Designing a nanobody against Caulobacter vibrioides CCNA_03737

This site on the UPF0235 protein CCNA_03737 of Caulobacter vibrioides poses a mixed chemical problem. Charged side chains around a short helix lie beside nonpolar strand residues and a proline-rich tail. A binder must cover this surface while compensating any polar groups it strips of water.

Target sequence: MADGVAVTLVVRLTPRGGRDAAEGWALDADGRLYLKVRVASPPVEGAANAALIAFLAKTLKIPRSAVRLAAGETARLKRLELEGVDPADVARAFGPPN

Starting nanobody: QVQLQESGGGLVQPGGSLRLSCAASGFTVRSRAMSWVRQAPGEGREWVSSIRSRSDRAYYDDSVKGRFTIARDNVKNTLYLLMDSLKSDDTAVYYCTTVGANGNDLVGNVVWGQGTQVTVSS

A model of the two together, with the target as the first chain:
């Protein structure tokens, strides 16, 4: 049976970050958890979003089509849905949330 | 109310073994991904091991692979960390954790236990 439960991940995306990297977890002002990610992409929104999707897919070893931008297309805080991913996969790749 | 309580820590000599327990209430340990994290004095928290929701598939940090085993007891609703071949570098407070109160939703608060001290010393 597929592990097809979608995992929701919130990311704060920083373009022009040098190289693609996750920088750990943080809480927003409302106490909501997010992962800090930087991408080397130019600060053009479509390019930065595509680079984020590619980075997540590569790091989690899932196809790009399994990474869907659900909200925040034009915002730095973005919500993604990850198919075929368990929270344990996220913890292995990025460490457990604080 | 989701709660976690660690136990089983103690003082042990190098090469020794310990079994840590994490008793869960408010959810079933099978239903959520769960992790062990440790913190040595003056250092940040370090991921040790995770186990997938509804599965025995587990992951380990390279520093503990082959020595530590994460496991569930679904009858007792408890997560274990079986630690063998302990080294002084394993000295830390060990925490169990799960992701958020809502299971697979990483946008919620992380649930932590209070921790249990493991000291490996000759």
């Amino acid at each position: 049976m597929a592990d097809g439960v979608a995992v929701t991940l919130v990311v704060r995306l920083t373009p022009r970050g040098g190289r693609d990297a996750a920088e750990g977890w943080a809480l927003d002002a409302d106490g909501r958890l997010y992962l800090k990610v930087r991408v080397a992409s130019p600060p053009v929104e479509g390019a930065a979003n595509a680079a984020l999707i590619a980075f997540l897919a590569k790091t989690l070893k899932i196809p790009r089509s399994a990474v869907r931008l659900a909200a925040g297309e034009t915002a730095r805080l973005k919500r993604l849905e990850l198919e075929g991913v368990d929270p344990a996969d996220v913890a292995r790749a990025f460490g457990p949330p604080n | 109310q989701v709660q976690l309580q660690e136990s089983g820590g103690g003082l042990v000599q190098p090469g020794g073994s310990l079994r840590l327990s994490c008793a869960a209430s408010g959810f079933t340990v099978r239903s959520r991904a769960m992790s062990w994290v440790r913190q040595a004095p003056g250092e940040g928290r370090e991921w040790v091991s995770s186990i997938r929701s509804r599965s025995d598939r587990a992951y380990y940090d390279d520093s503990v692979k082959g020595r530590f085993t994460i496991a569930r007891d679904n009858v007792k609703n408890t997560l274990y960390l079986l630690m063998d071949s302990l080294k002084s570098d394993d000295t830390a407070v060990y925490y169990c954790t799960t992701v958020g109160a809502n299971g697979n939703d990483l946008v919620g608060n992380v649930v932590w236990g209070q921790g249990t001290q493991v000291t490996v010393s000759s």

Numbering runs sequentially along each chain, without an antibody scheme. At the start, the binder's CDR1 and CDR2 loops meet the target around Asp86 to Arg92, CDR3 reaches the strand at target Thr8, and framework residues touch the tail.

All structures and outcomes here are computed, by modelling each complex and scoring its interface, rather than measured. Each round mutates the binder and compares it with the baseline, the best design so far. Mutations carry forward only when a new baseline is declared.

1. Q: In CDR3, Val107 rests against target Val10. What happens with leucine in place of Val107? A: Predicted binding is essentially unchanged. Leucine touches target Leu33 instead, apparently trading one nonpolar contact for another of similar value.

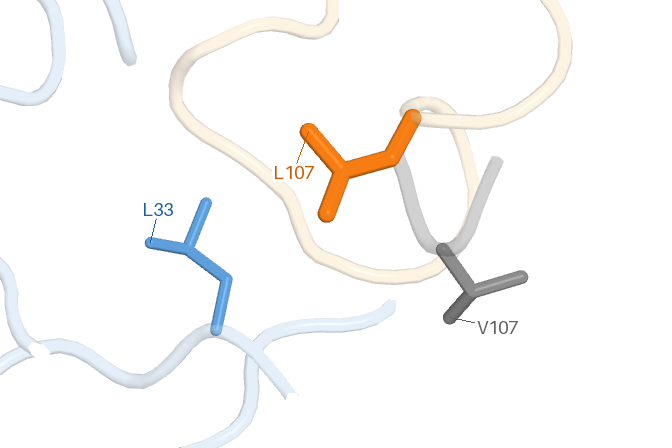
Leucine (orange) in place of Val107 (gray), with target Leu33 (blue). Only one of the repeated predictions is pictured each time, with dashes for its possible hydrogen bonds; some don't hold up in repeat predictions, and the text doesn't count them.

2. Q: In CDR3, Thr97 has no steady target contact and Asn104 touches target Pro87. What follows from phenylalanine in place of Thr97 and leucine in place of Asn104? A: Predicted affinity rises, and this becomes the baseline. Phe97 lies against target Pro96 and Pro97, while Leu104 meets target Leu9 and Trp25 and forms a backbone hydrogen bond with Thr8. Both plausibly bury nonpolar surface, though this round cannot divide the credit.

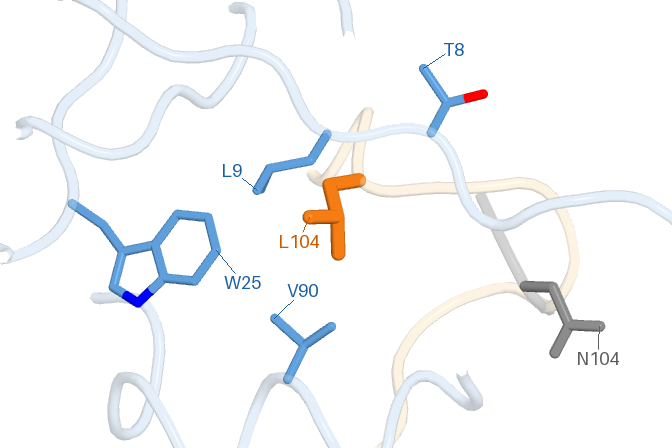
Leucine in place of Asn104, with target Thr8, Leu9, Trp25 and Val90.

3. Q: Ser50 of CDR2 sits against Ala88 in the target helix. How does methionine in place of Ser50 fare? A: Predicted binding is greatly reduced. No reliable bound arrangement emerges, so crowding of the helix by the longer side chain is only an inference.

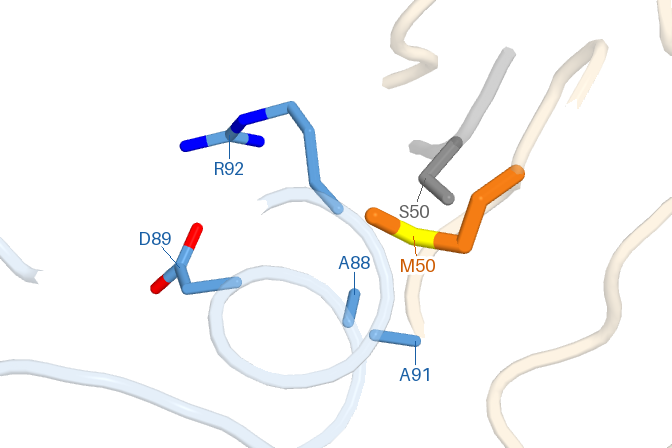
Methionine in place of Ser50, with target Ala88, Asp89, Ala91 and Arg92.

4. Q: The binder's Phe97 covers target Pro96 and Pro97. What does arginine in place of Phe97 do? A: Predicted affinity falls sharply, and the complex cannot be modelled with confidence. The proline rings probably suit an aromatic face but offer nothing to offset a buried charge.

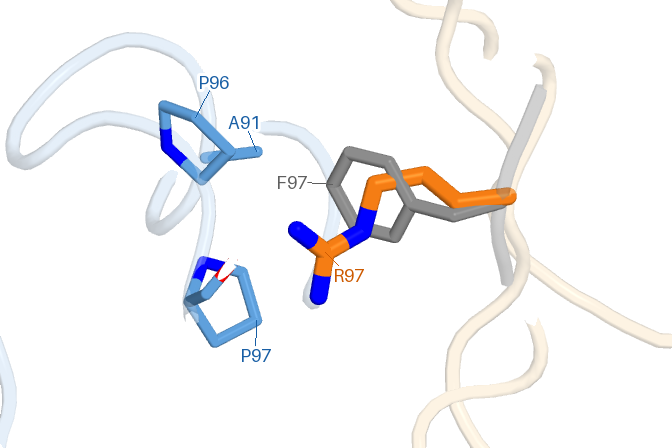
Arginine in place of Phe97, with target Ala91, Pro96 and Pro97.

5. Q: Arg54 of CDR2 forms a salt bridge with target Asp3, and binder Leu104 engages target Thr8, Leu9 and Trp25. What about phenylalanine in place of Arg54 with isoleucine in place of Leu104? A: The variant is inferior by the score. Phe54 finds no steady partner, and Ile104 touches target Val5 instead. The lost charge pair, the altered side-chain branching or both could be responsible.

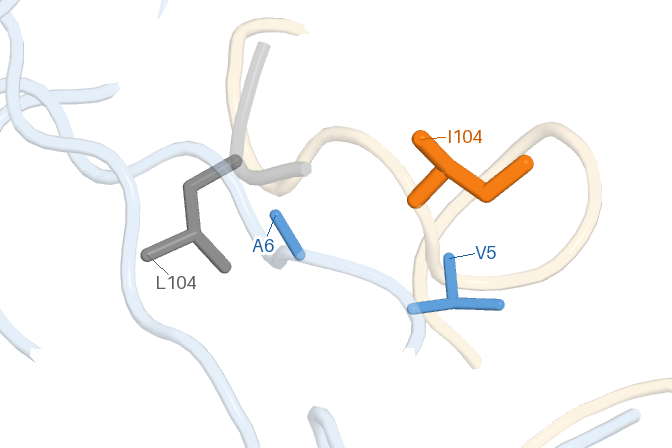
Isoleucine in place of Leu104, with target Val5 and Ala6.

6. Q: Ala33 of CDR1 touches target Pro87 and Ala88, while Arg52 of CDR2 touches target Asp86 and pairs with Asp89. What comes of asparagine in place of Ala33 and lysine in place of Arg52? A: Predicted binding is strongly reduced, with no trustworthy placement of the binder. Asparagine may be too large or polar, or lysine may fail to reproduce arginine's hydrogen-bond geometry despite keeping its charge.

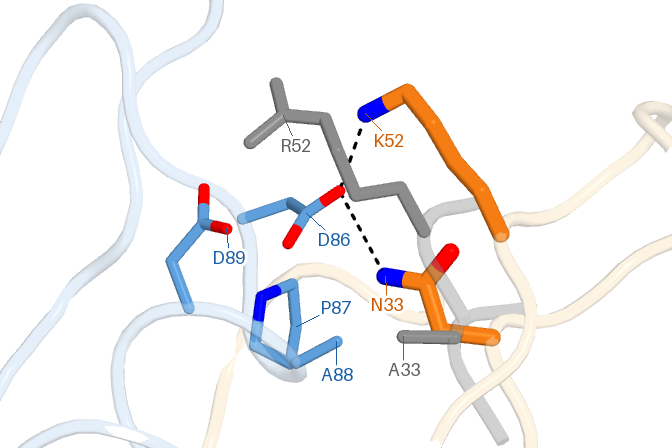
Asparagine in place of Ala33 and lysine in place of Arg52, with target Asp86 through Asp89.

7. Q: In CDR3, Gly103 grazes target Thr8, while Leu104 bonds to that residue's backbone and meets target Leu9 and Trp25. What is the effect of aspartate in place of Gly103 and asparagine in place of Leu104? A: Predicted affinity stays about level. Neither new residue holds a steady contact, which hints that leucine's contacts contribute little, although the accompanying mutation could mask a loss.

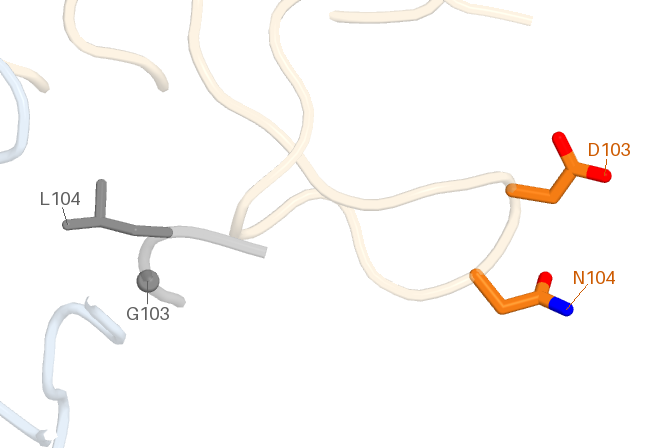
Aspartate in place of Gly103 and asparagine in place of Leu104, with no target residue near enough to draw.

8. Q: In CDR2, Arg52 pairs with target Asp89 and Ser53 hydrogen-bonds to target Asp86. What happens with phenylalanine in place of both Arg52 and Ser53? A: This design is far inferior by the score, and its binding geometry is uncertain. Two bulky nonpolar rings would likely leave the target's carboxylates short of polar partners.

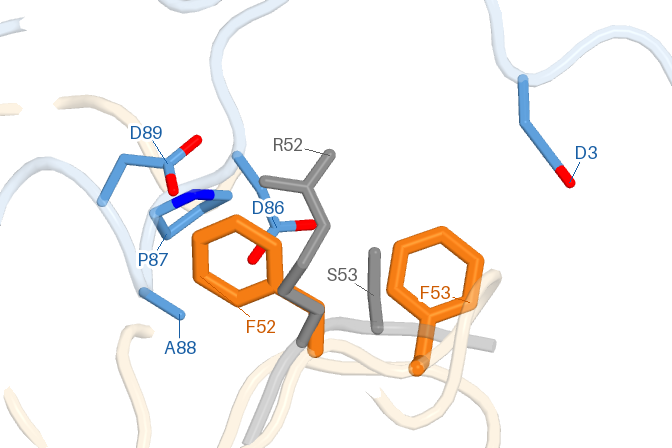
Phenylalanine in place of Arg52 and Ser53, with target Asp3 and Asp86 through Asp89.

9. Q: In the baseline's CDR3, Asn102 only brushes target Thr8, and Val107 now only brushes target Arg32. How do aspartate in place of Asn102 and tyrosine in place of Val107 fare? A: Predicted binding is improved, and both enter the new baseline. Asp102 has no steady contact, but Tyr107 meets target Val10, Arg32 and Leu33 and hydrogen-bonds to Asp28. Binder Gly108 and Asn109 gain hydrogen bonds to the target backbone at Leu33 and Gly31. These additions may explain the gain, though neither mutation is tested alone.

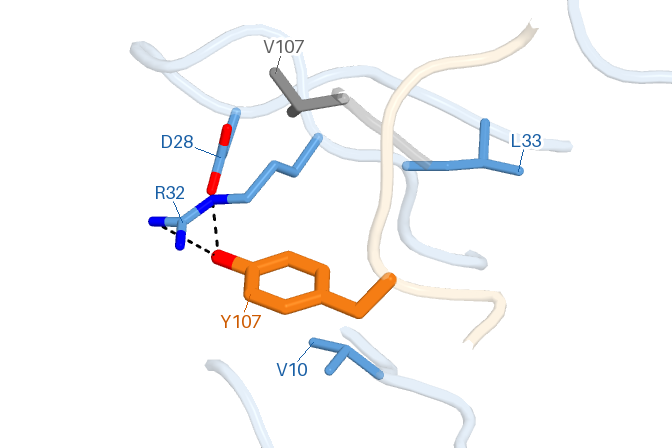
Tyrosine in place of Val107, with target Val10, Asp28, Arg32 and Leu33.

10. Q: Gly108 of CDR3 shares a backbone hydrogen bond with target Leu33. What does isoleucine in place of Gly108 do? A: It leaves predicted binding roughly unchanged. Ile108 scarcely reaches target Leu33, and binder Asn109 loses its bond to target Gly31, suggesting that these hydrogen bonds are dispensable.

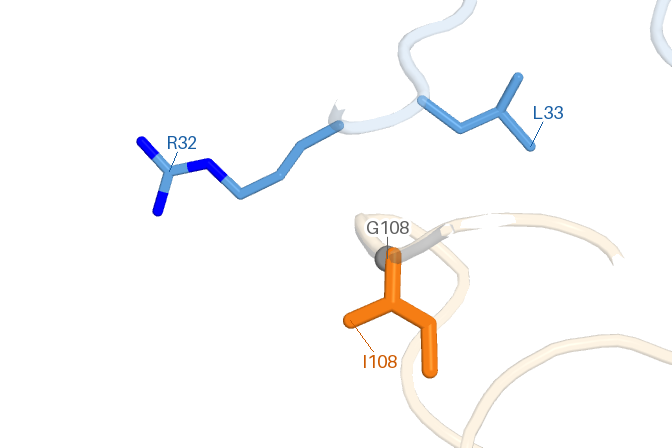
Isoleucine in place of Gly108, with target Arg32 and Leu33.

11. Q: Asp105 of CDR3 leans on target Thr8. What follows from tyrosine in place of Asp105? A: Predicted affinity rises, giving a new baseline. The binder shifts, and Tyr105 settles among target Val7, Leu9, Trp25, Leu33, Pro87, Val90 and Pro97, a nonpolar pocket that probably suits a ring better than a carboxylate. Binder Tyr105 and Gly103 take over from Leu104 in bonding to the backbone of target Thr8, and binder Arg52 gains a salt bridge to target Asp3.

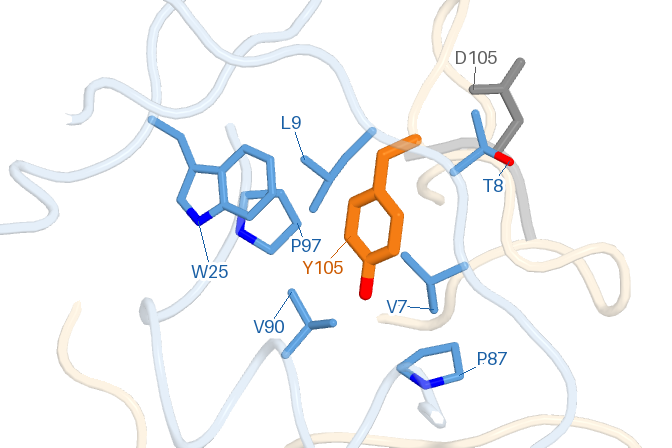
Tyrosine in place of Asp105, with target Val7, Thr8, Leu9, Trp25, Pro87, Val90 and Pro97.

12. Q: Binder Phe97 still rests on target Pro96 and Pro97. What about threonine in place of Phe97, restoring the starting residue? A: Predicted binding is greatly reduced. Thr97 makes no steady contact, the binder moves, and its Tyr105 loses target Val7 and Leu9. This single mutation isolates the value of phenylalanine, which seems both to cover the prolines and to help position CDR3.

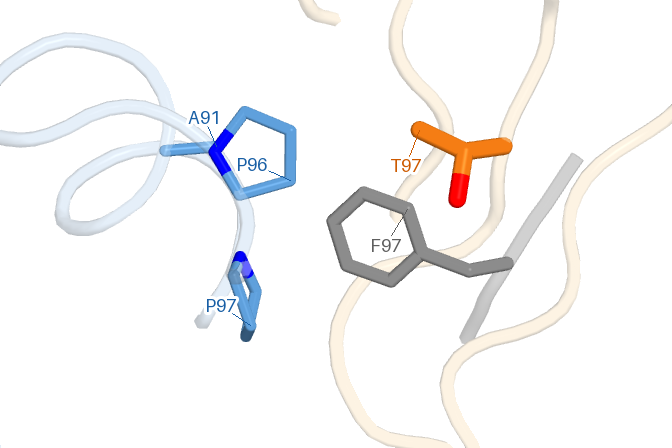
Threonine in place of Phe97, with target Ala91, Pro96 and Pro97.

13. Q: Binder Arg52 forms salt bridges with target Asp3 and Asp89, and binder Phe97 covers the tail prolines. What comes of serine in place of Arg52 and tryptophan in place of Phe97? A: Predicted affinity falls steeply. In a shifted complex, Trp97 keeps both proline contacts, but Ser52 only skims target Asp86 and Ala88. The lost salt bridges are a plausible cause, even though binder Arg57 now pairs with target Asp89, but the larger ring may also contribute.

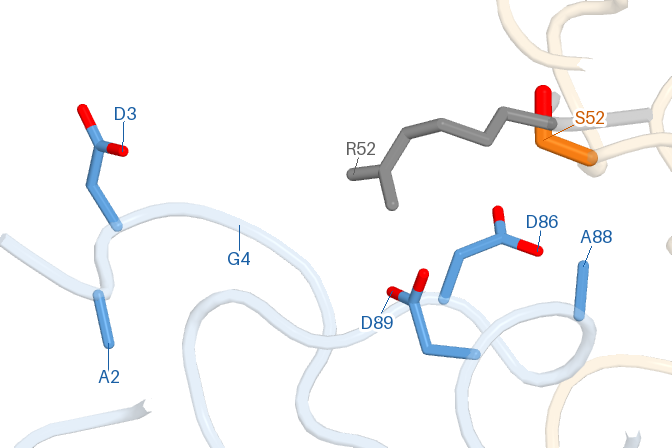
Serine in place of Arg52, with target Asp3, Asp86, Ala88 and Asp89.

14. Q: Tyr59 of CDR2 lies along target Ala88, Asp89 and Arg92, hydrogen-bonding to Asp89, while Val99 of CDR3 touches target Pro87. How do glutamine in place of Tyr59 and isoleucine in place of Val99 fare? A: By the score, the pair is far inferior. Gln59 keeps the hydrogen bond and the contact with target Arg92, and Ile99 still touches target Pro87. Losing the ring's packing along the helix may matter, as may isoleucine's extra bulk.

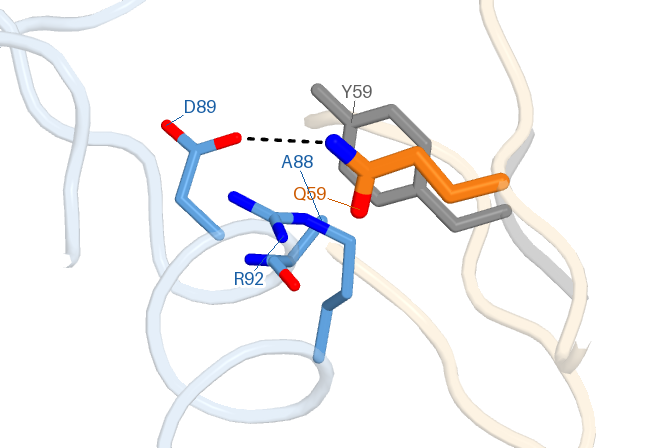
Glutamine in place of Tyr59, with target Ala88, Asp89 and Arg92.

15. Q: In CDR3, Tyr105 fills the nonpolar pocket and Val110 touches target Pro97. What happens with aspartate in place of Tyr105 and proline in place of Val110? A: Predicted binding is reduced. Asp105 touches only target Thr8, and Pro110 meets target Leu27 and Leu33 as the binder shifts. Binder Leu106 moves onto target Val7, Pro87 and Val90, perhaps an incomplete substitute for the ring.

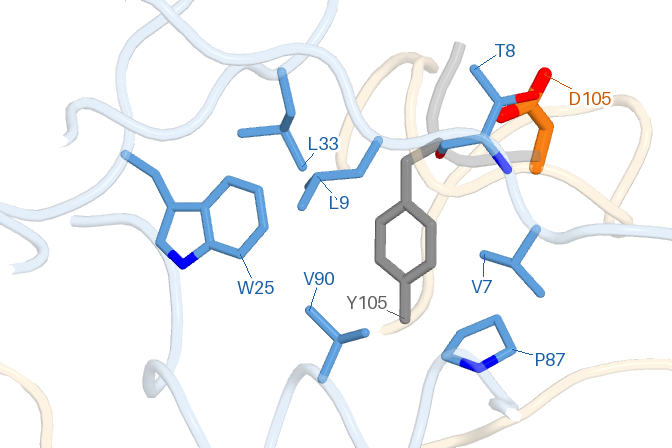
Aspartate in place of Tyr105, with target Val7, Thr8, Leu9, Trp25 and Val90.

16. Q: With binder Tyr105 in the pocket and Val110 beside target Pro97, what follows from glutamate in place of Tyr105 and arginine in place of Val110? A: Predicted affinity falls a long way. Glu105 hardly reaches target Thr8, Arg110 lies against target Leu33 and Pro97, and binder Gly103 loses its backbone bond. Both mutations bring charge to largely nonpolar surroundings, so either could be costly.

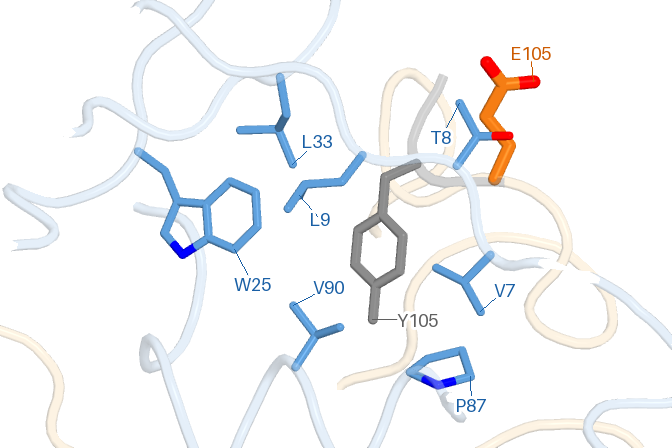
Glutamate in place of Tyr105, with target Val7, Thr8, Leu9, Trp25 and Val90.

17. Q: Arg30 of CDR1 has no steady partner on the target. What does serine in place of Arg30 do? A: Predicted binding is practically unchanged. Serine makes no lasting contact either. The salt bridge from binder Arg52 to target Asp3 disappears, suggesting that this particular pairing adds little.

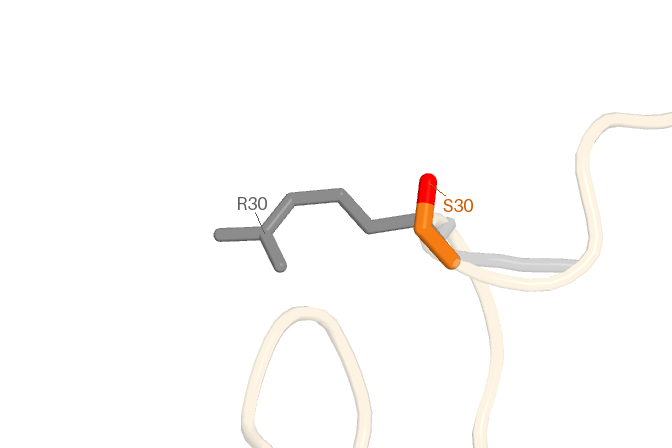
Serine in place of Arg30, with no target residue near enough to draw.

18. Q: Ala101 of CDR3 has no steady partner on the target. What does leucine in place of Ala101 do? A: Predicted binding is sharply reduced. Leu101 also lacks steady contacts, so direct interactions do not explain the result. Binder Gly103 and Arg52 lose their links to target Thr8 and Asp3 respectively, which may reflect an altered loop shape.

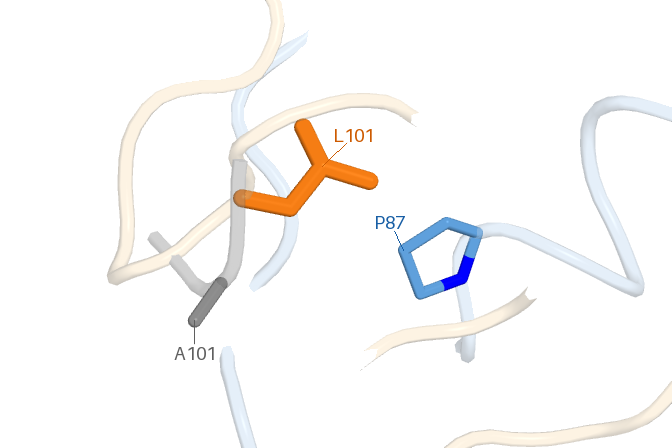
Leucine in place of Ala101, with target Pro87.

19. Q: In CDR3, Asp102 grazes target Ala6, while Tyr105 occupies the pocket and bonds to target Thr8. How do valine in place of Asp102 and tryptophan in place of Tyr105 fare? A: The result is far inferior by the score. Val102 has no steady contact, Trp105 retains only target Trp25, Val90 and Pro97, and the backbone bonds to target Thr8 vanish. Tryptophan may be too large to seat well, though valine could also disturb the loop.

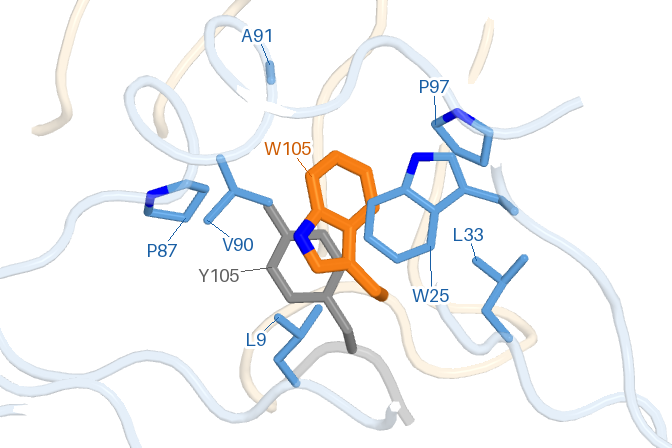
Tryptophan in place of Tyr105, with target Leu9, Trp25, Val90 and Pro97.

The best design overall is the baseline from round 11, whose interface is confidently modelled and whose predicted binding is greatly improved over the start. It carries the new residues Phe97, Asp102, Leu104, Tyr105 and Tyr107.

Final nanobody: QVQLQESGGGLVQPGGSLRLSCAASGFTVRSRAMSWVRQAPGEGREWVSSIRSRSDRAYYDDSVKGRFTIARDNVKNTLYLLMDSLKSDDTAVYYCFTVGADGLYLYGNVVWGQGTQVTVSS

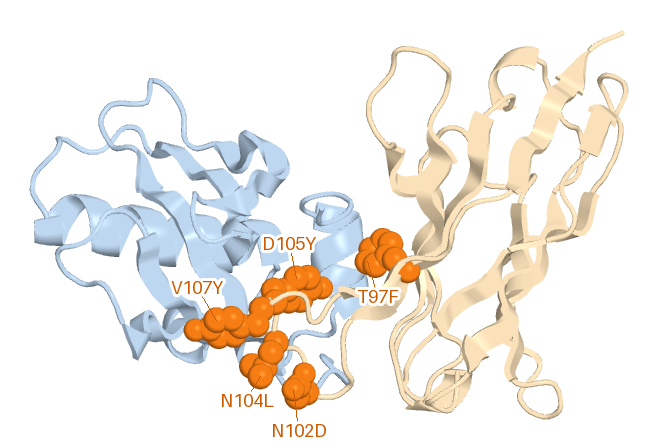
The final complex, with the target pale blue, the binder pale orange and side chains that differ from the start as orange spheres.

The predictions favor two aromatic anchors on the binder, each supported by a single mutation: Phe97 against the target's tail prolines, and Tyr105 in the pocket around target Leu9, Trp25 and Val90. Backbone bonds from binder Gly103 and Tyr105 to target Thr8 accompany this fit. The case for binder Leu104 and Tyr107 is weaker, since their early contacts largely fade from the final model.

Along the helix, the predictions favor keeping binder Ala33 and Ser50 small, with Arg52, Ser53 and Tyr59 supplying charge, hydrogen bonds and ring packing around target Asp86 and Asp89. Most of this evidence comes from paired mutations.

They disfavor charge at either anchor, threonine at binder position 97, and added bulk at binder positions 50 and 101. Tryptophan at either anchor appears only in far inferior double mutants, so the modelled preference is for rings that fit, held by a loop that keeps its shape.